# A nanobody at the tryptophan site of Rhizobium acylphosphatase

A tryptophan on a β-strand is the landmark of this site on acylphosphatase from Rhizobium. A short loop leads into that strand from a helical stretch rich in leucine and isoleucine. All structures and binding outcomes described here are computed predictions, and none has been measured.

Target sequence: MTQRCERMVIDGALDSAALLPWVERHARKLGLEQTVCQADATRLILELTGPEELIDAMEIGCLLGPIDVWVDAIERSVKHG

Starting nanobody: QVQLQESGGGLVQAGGSLRLSCAASGSPVSLLRIGWYRQAPGKQRELVAHSNDGGHINYADSVKGRFTISRDNAKNTVYLQMNSLKPEDTAVYYCNAKSRIYLPGAGQYWGQGTQVTVSS

Numbering runs sequentially along each chain and follows no antibody scheme. At the start, binder residues Y37, L47, H50, N96 and K98 surround target W70, while binder R33 and N52 hydrogen-bond to the target backbone in and beside the loop. Each mutant is made from, and compared with, the best design so far, called the reference.

## The target loop and its flanks

N52Y replaces a CDR2 asparagine that rests against target I67 and hydrogen-bonds to the backbone of I67 and V69. The substitution is predicted to weaken binding. The mutant cannot be placed reliably on the target, and the ring may be hard to accommodate in this sequence context.

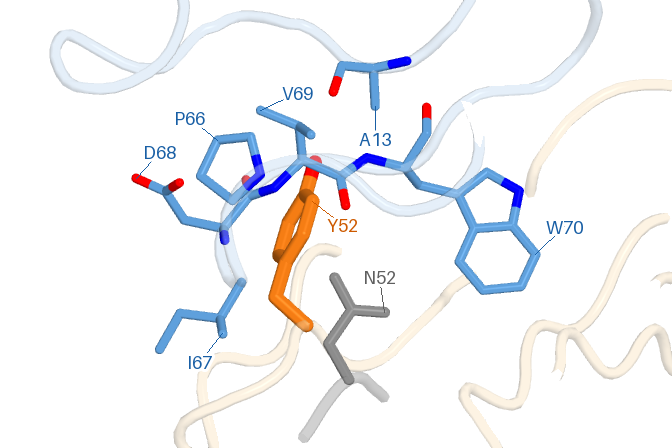
N52Y overlaid on the reference pose near target I67 and V69, with the old side chain gray, the new one orange and target residues blue. Each close-up shows one of several predicted models, with close polar atoms joined by dashes; the text goes by what most predictions agree on, which may be fewer bonds.

G35N/D53E/A106G/G107E spans all three CDRs. Binder G35, D53 and G107 graze target W70, I67 and L63 respectively, and A106 has no consistent partner. Predicted affinity decreases. No dependable pose emerges, and although a charge near the hydrophobic helix could be costly, no single substitution can be blamed.

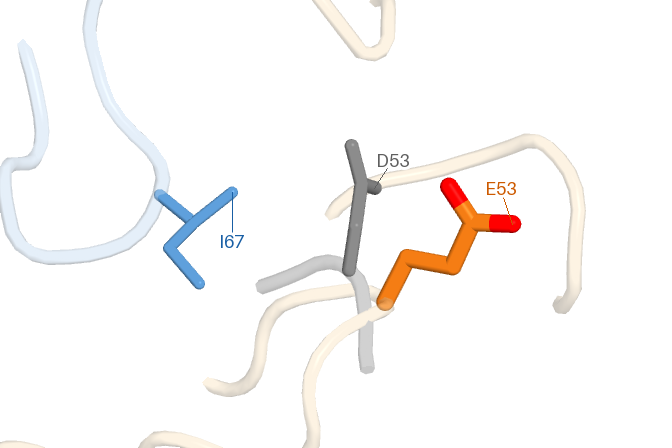
D53E overlaid on the reference pose beside target I67.

R33F exchanges the CDR1 arginine that lies against target L64 and hydrogen-bonds to the backbone of L64 and G65. The result is a predicted loss, with an uncertain pose. Backbone carbonyls at a helix end often need hydrogen-bond donors, so the likely problem is that phenylalanine's side chain offers none.

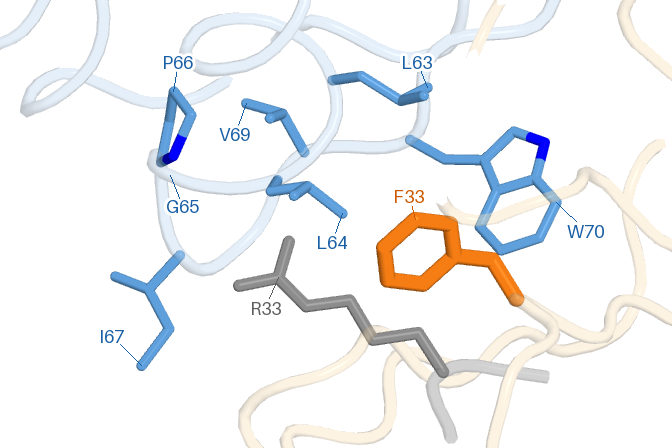
R33F beside target L64, G65 and P66.

## CDR3, the helical face and the approach to W70

S99I/L103F/G105F/Q108V makes CDR3 more hydrophobic. Binder S99, G105 and Q108 only skim target L64, I60 and D72 respectively, and L103 makes no lasting contact. The set is predicted to strengthen binding and becomes the reference.

F103 now lies against target H26, K29 and L30, and V108 meets target L63, while I99 and F105 remain marginal. Binder K98 adds a hydrogen bond to the target L63 backbone and contact with L64. Binder R33 reaches target I67, and N52 loses its bond to target V69. Extra buried nonpolar surface plausibly explains the gain.

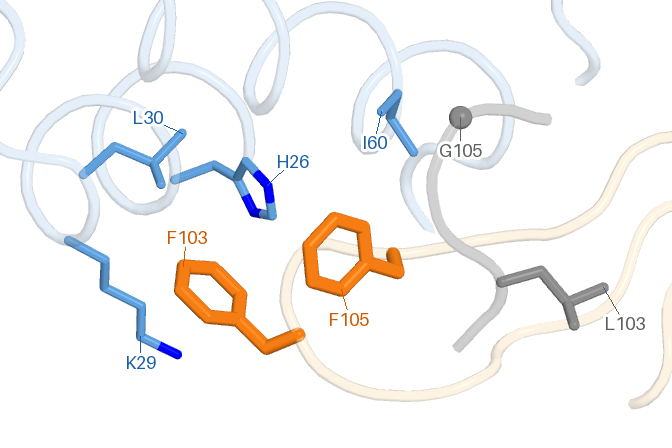
L103F and G105F near target H26, K29, L30 and I60, with the old binder overlaid on the new pose.

N52G/F105M/A106V alters N52, which hydrogen-bonds to the target I67 backbone, F105, which brushes target I60, and A106, which touches target L64. The combination is predicted to be tolerated, with binding about unchanged, and is not carried forward. G52 loses steady contact and binder P104 leaves target L30, but V106 spans target I60 and L64. These changes may offset one another.

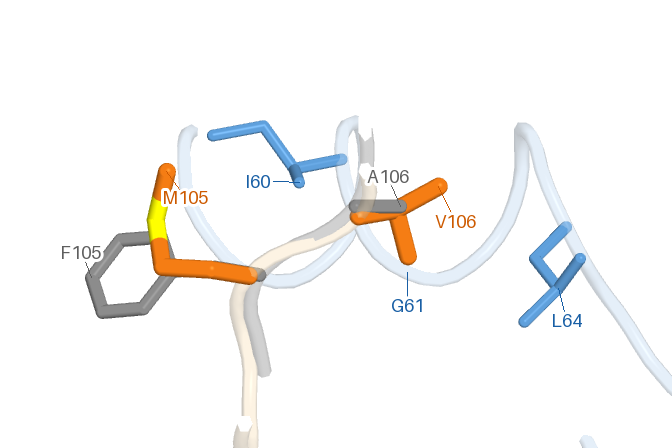
A106V and F105M near target I60, G61 and L64.

I34M/G35Y/H50Y centres on target W70, which CDR1 residues I34 and G35 touch lightly and CDR2 residue H50 contacts fully. Predicted affinity decreases sharply. No trustworthy pose results, possibly because the added tyrosines crowd the space that the tryptophan occupies.

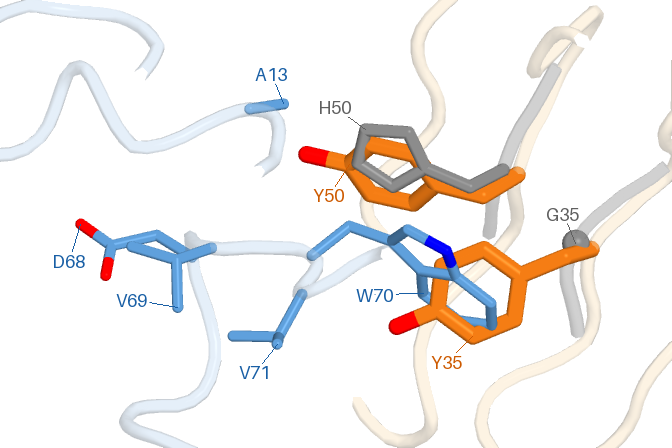
H50Y and G35Y overlaid on the reference pose around target D68, V69 and W70.

F103L restores leucine where the CDR3 ring meets target H26, K29 and L30. This is predicted to weaken binding. L103 finds no steady partner. Binder R33 loses its contacts with target P66 and I67, and N96 leaves target W70, although CDR2 regains some loop contacts. Because the substitution stands alone, it suggests that F103 contributes to the earlier predicted gain, probably through its broader ring.

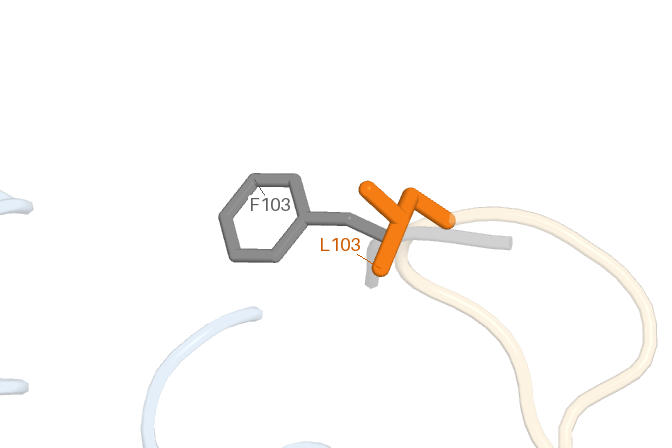
F103L with the old binder overlaid on the new pose and no target residue close enough to draw.

## CDR2 and the middle of CDR3

N52Y now enters the reference with the more hydrophobic CDR3, where N52 contacts target I67 and bonds to its backbone. A large predicted loss follows, and the pose is unresolved. Since glycine is tolerated here alongside other substitutions, difficulty fitting the ring seems a likelier cause than the missing hydrogen bond.

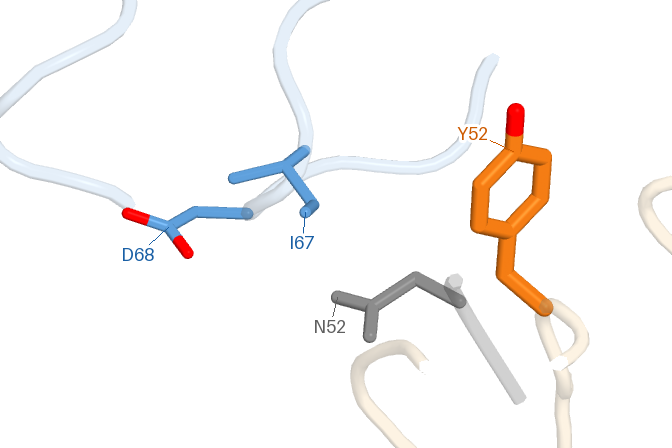
N52Y beside target I67 and D68.

In G54M/R100K/F105M, the original R100 leans on target L64, while G54 and F105 lie at the fringes of target I67 and I60. The mutant is predicted to be highly damaging and has no reliable placement. F105M also appears in a tolerated mutant, so suspicion falls more on G54M or R100K.

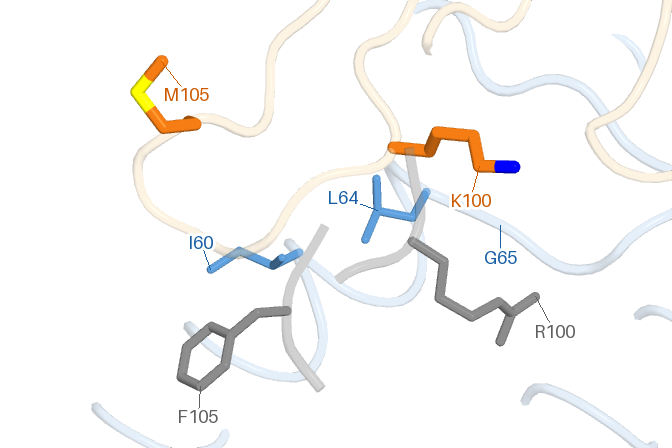
R100K and F105M near target I60, L64 and G65.

N52Y/G54E/P104L changes the asparagine bonded to target I67, the glycine grazing that same residue, and a CDR3 proline touching target L30 and A57. Predicted affinity increases, and all three substitutions pass into the reference.

Y52 contacts target I67 without the hydrogen bond, E54 has no stable partner, and L104 retains target A57. Binder H50 gains target D68 and V69, and H56 gains I67. Meanwhile binder R33 gives up target P66 and I67, and K98 gives up L64. Replacing the glycine or the proline may reshape a binder loop enough to accommodate tyrosine, but the individual contributions are unknown.

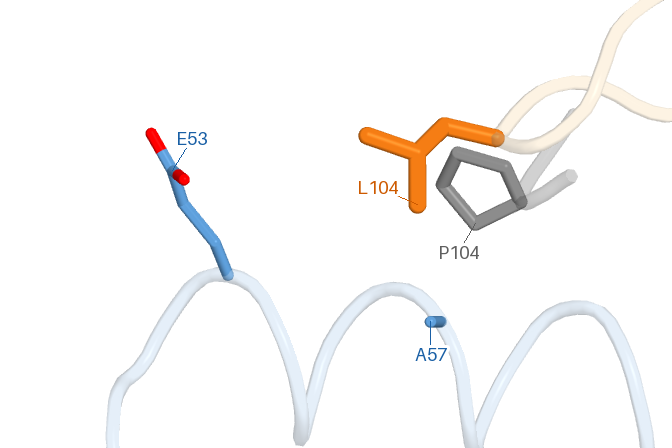
P104L near target E53 and A57, with the old binder overlaid on the new pose.

## The CDR3 stem between target L64 and W70

R100P puts proline in place of the arginine resting on target L64. It is predicted to weaken binding greatly. P100 still touches L64, so the contacts do not explain the result. Proline's restricted backbone may distort CDR3.

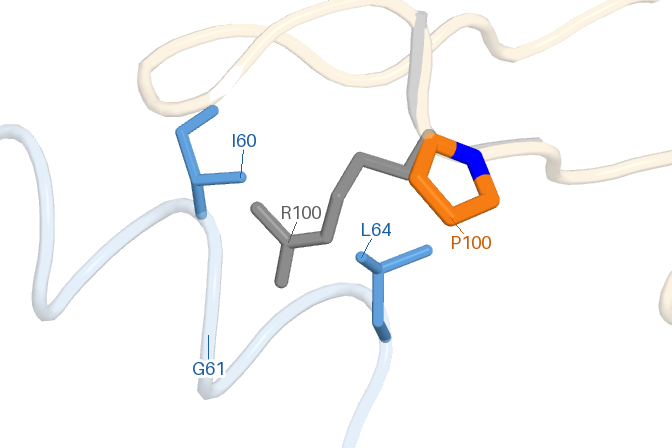
R100P beside target I60, G61 and L64.

I34F/H56R/K98L affects I34 at the edge of target W70, H56 against target I67, and K98, which lies along target W70 and bonds to the backbone of L63 and V71. Predicted affinity falls steeply, leaving no credible pose. Leucine cannot make lysine's side-chain hydrogen bonds, which is a plausible cause, though the other substitutions may contribute.

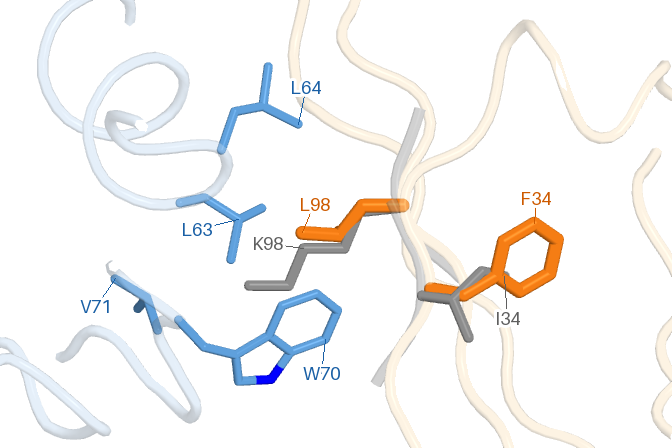
K98L and I34F overlaid on the reference pose near target L63, W70 and V71.

N58R/N96S/L104I/A106I replaces CDR2 residue N58, which contacts target D68, and CDR3 residues that contact target W70, A57 and the I60–L64 pair respectively. The predicted loss is large. R58 keeps target D68 and adds a backbone hydrogen bond to target D15, and I106 keeps the alanine's partners. However, S96 scarcely reaches target W70, I104 only skims target I60, and binder V108 leaves target L63. Poorer packing appears to outweigh the new bond.

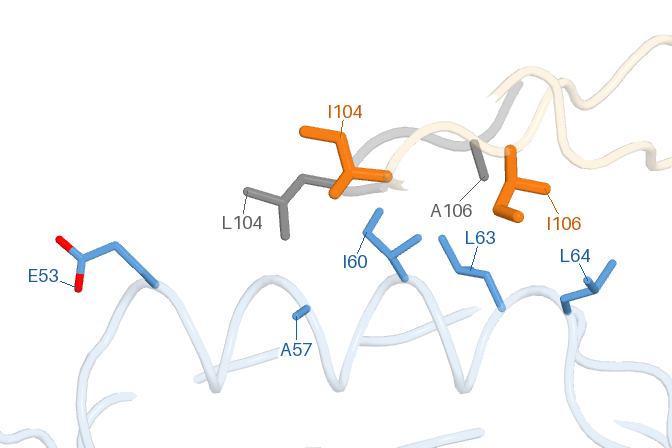
A106I and L104I near target A57, I60, L63 and L64.

K98W changes only the lysine that flanks target W70 and bridges the backbone of L63 and V71. The substitution is predicted to be severely damaging, and no pose is convincing. As with leucine, the likely deficit is a slender chain ending in a charged donor, here compounded by bulk.

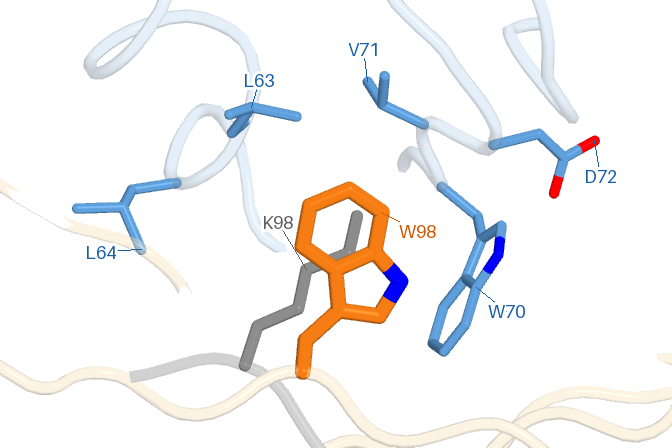
K98W among target L63, L64, W70 and V71.

I99D introduces a charge at a CDR3 position that only brushes target L64. Predicted affinity decreases markedly. D99 keeps that faint contact, but binder R100, L104 and A106 lose target L64, A57 and I60 respectively. The isoleucine may therefore support the loop shape that presents these neighbours.

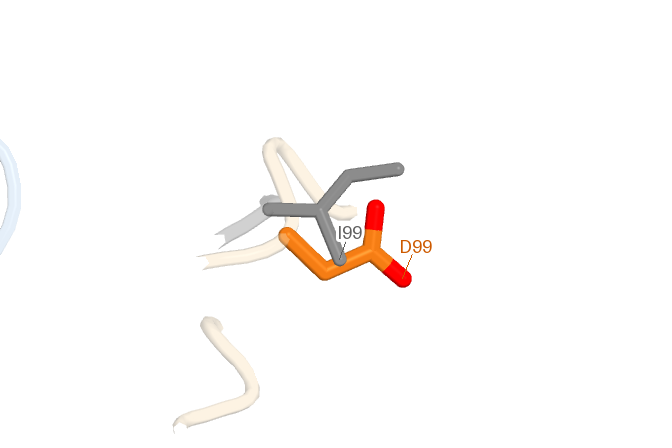
I99D, with no target residue near enough to be shown.

## The rim of W70 and the edges of the helical face

N96D/F103L/F105Y alters N96, which adjoins target W70, and two phenylalanines that in this reference only graze target I60. It is predicted to weaken binding substantially. The complex is too uncertain to give contacts. A buried charge beside the tryptophan could be responsible, and F103L alone is already a predicted loss in an earlier reference.

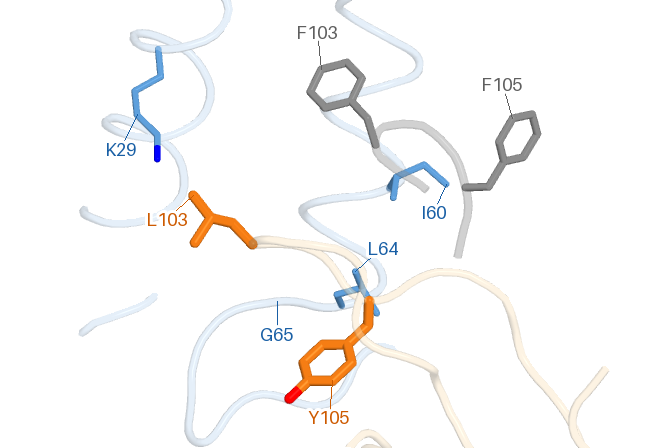
F105Y and F103L overlaid on the reference pose near target K29, I60 and L64.

I34R/N58R/I99V/F103L replaces N58, which sits against target D68, along with I34, I99 and F103, which lightly touch target W70, L64 and I60 respectively. A heavy predicted loss results, without a settled pose. Position 34 usually faces the nanobody core, so arginine may disturb the fold, but this mutant does not isolate that effect.

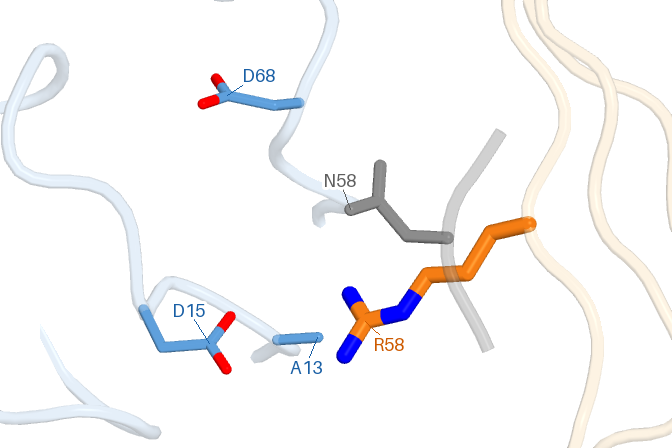
N58R near target A13, D15 and D68.

R33K/E54D/R100L changes R33, bonded to the backbone of target L64 and G65, the partnerless E54, and R100, which contacts target L64. Predicted affinity drops far below the reference, and placement is unreliable. Lysine keeps the charge at position 33 but may not reproduce arginine's hydrogen-bond geometry. The loss of R100 could matter as much.

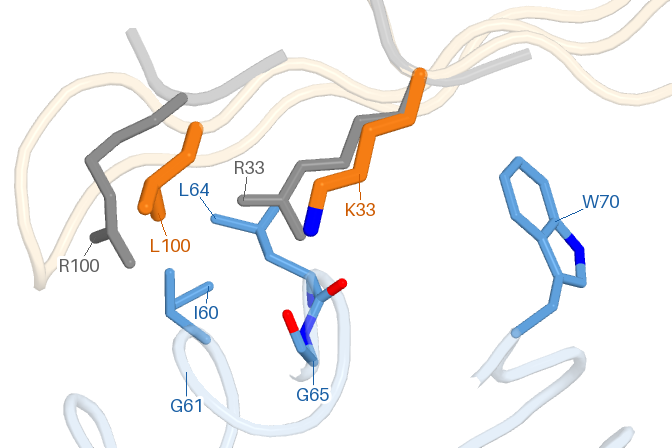
R33K and R100L overlaid on the reference pose near target I60, L64 and G65.

Y102D swaps a CDR3 tyrosine that has no persistent target contact for aspartate. The substitution is predicted to be advantageous and is kept. D102 has no steady partner either, so the contacts offer no explanation. An effect on loop conformation or overall charge is possible.

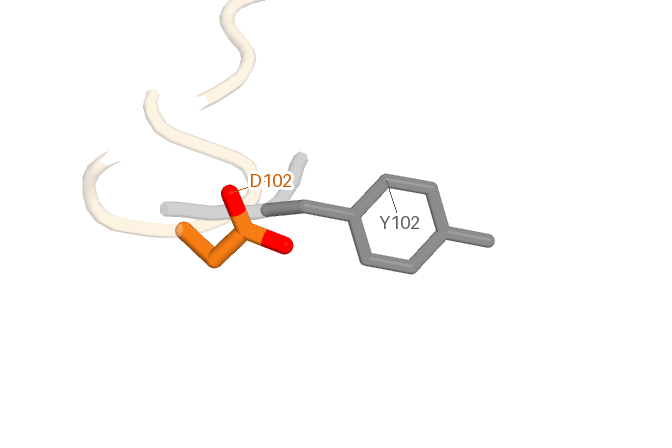
Y102D, with no target residue within drawing distance.

## The interface as a whole

The best design carries N52Y/G54E/S99I/Y102D/L103F/P104L/G105F/Q108V. Its predicted binding is far better than that of the starting nanobody, and its interface is modelled with moderate confidence.

Final sequence: QVQLQESGGGLVQAGGSLRLSCAASGSPVSLLRIGWYRQAPGKQRELVAHSYDEGHINYADSVKGRFTISRDNAKNTVYLQMNSLKPEDTAVYYCNAKIRIDFLFAGVYWGQGTQVTVSS

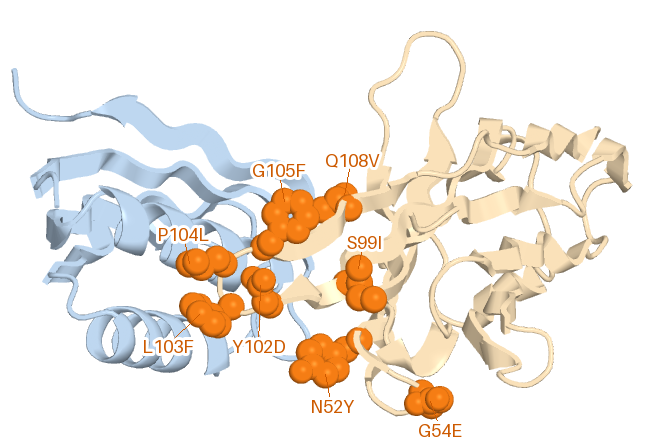
The final complex, with the target pale blue, the binder pale orange and side chains that differ from the start as orange spheres.

The predictions favor a binder that encloses target W70 with Y37, L47, H50, N96 and K98, and that offers long, positively charged donors to the target backbone: arginine at 33 for L64 and G65, and lysine at 98 for L63 and V71. Binder H50, Y52, H56 and N58 cover the target loop, although tyrosine at 52 is favored only in the company of G54E/P104L.

Along the target's helical face, the predictions favor nonpolar side chains at binder positions 104, 106 and 108, with arginine retained at 100. They also favor isoleucine at 99, aspartate at 102 and phenylalanine at 103, despite little direct contact in the final model.

The clearest substitutions to avoid are an aromatic ring at binder position 33 or 98, aspartate at 99 and proline at 100. Added bulk or charge around target W70 is also disfavored, though the evidence at binder positions 34, 35, 50 and 96 comes only from combined substitutions.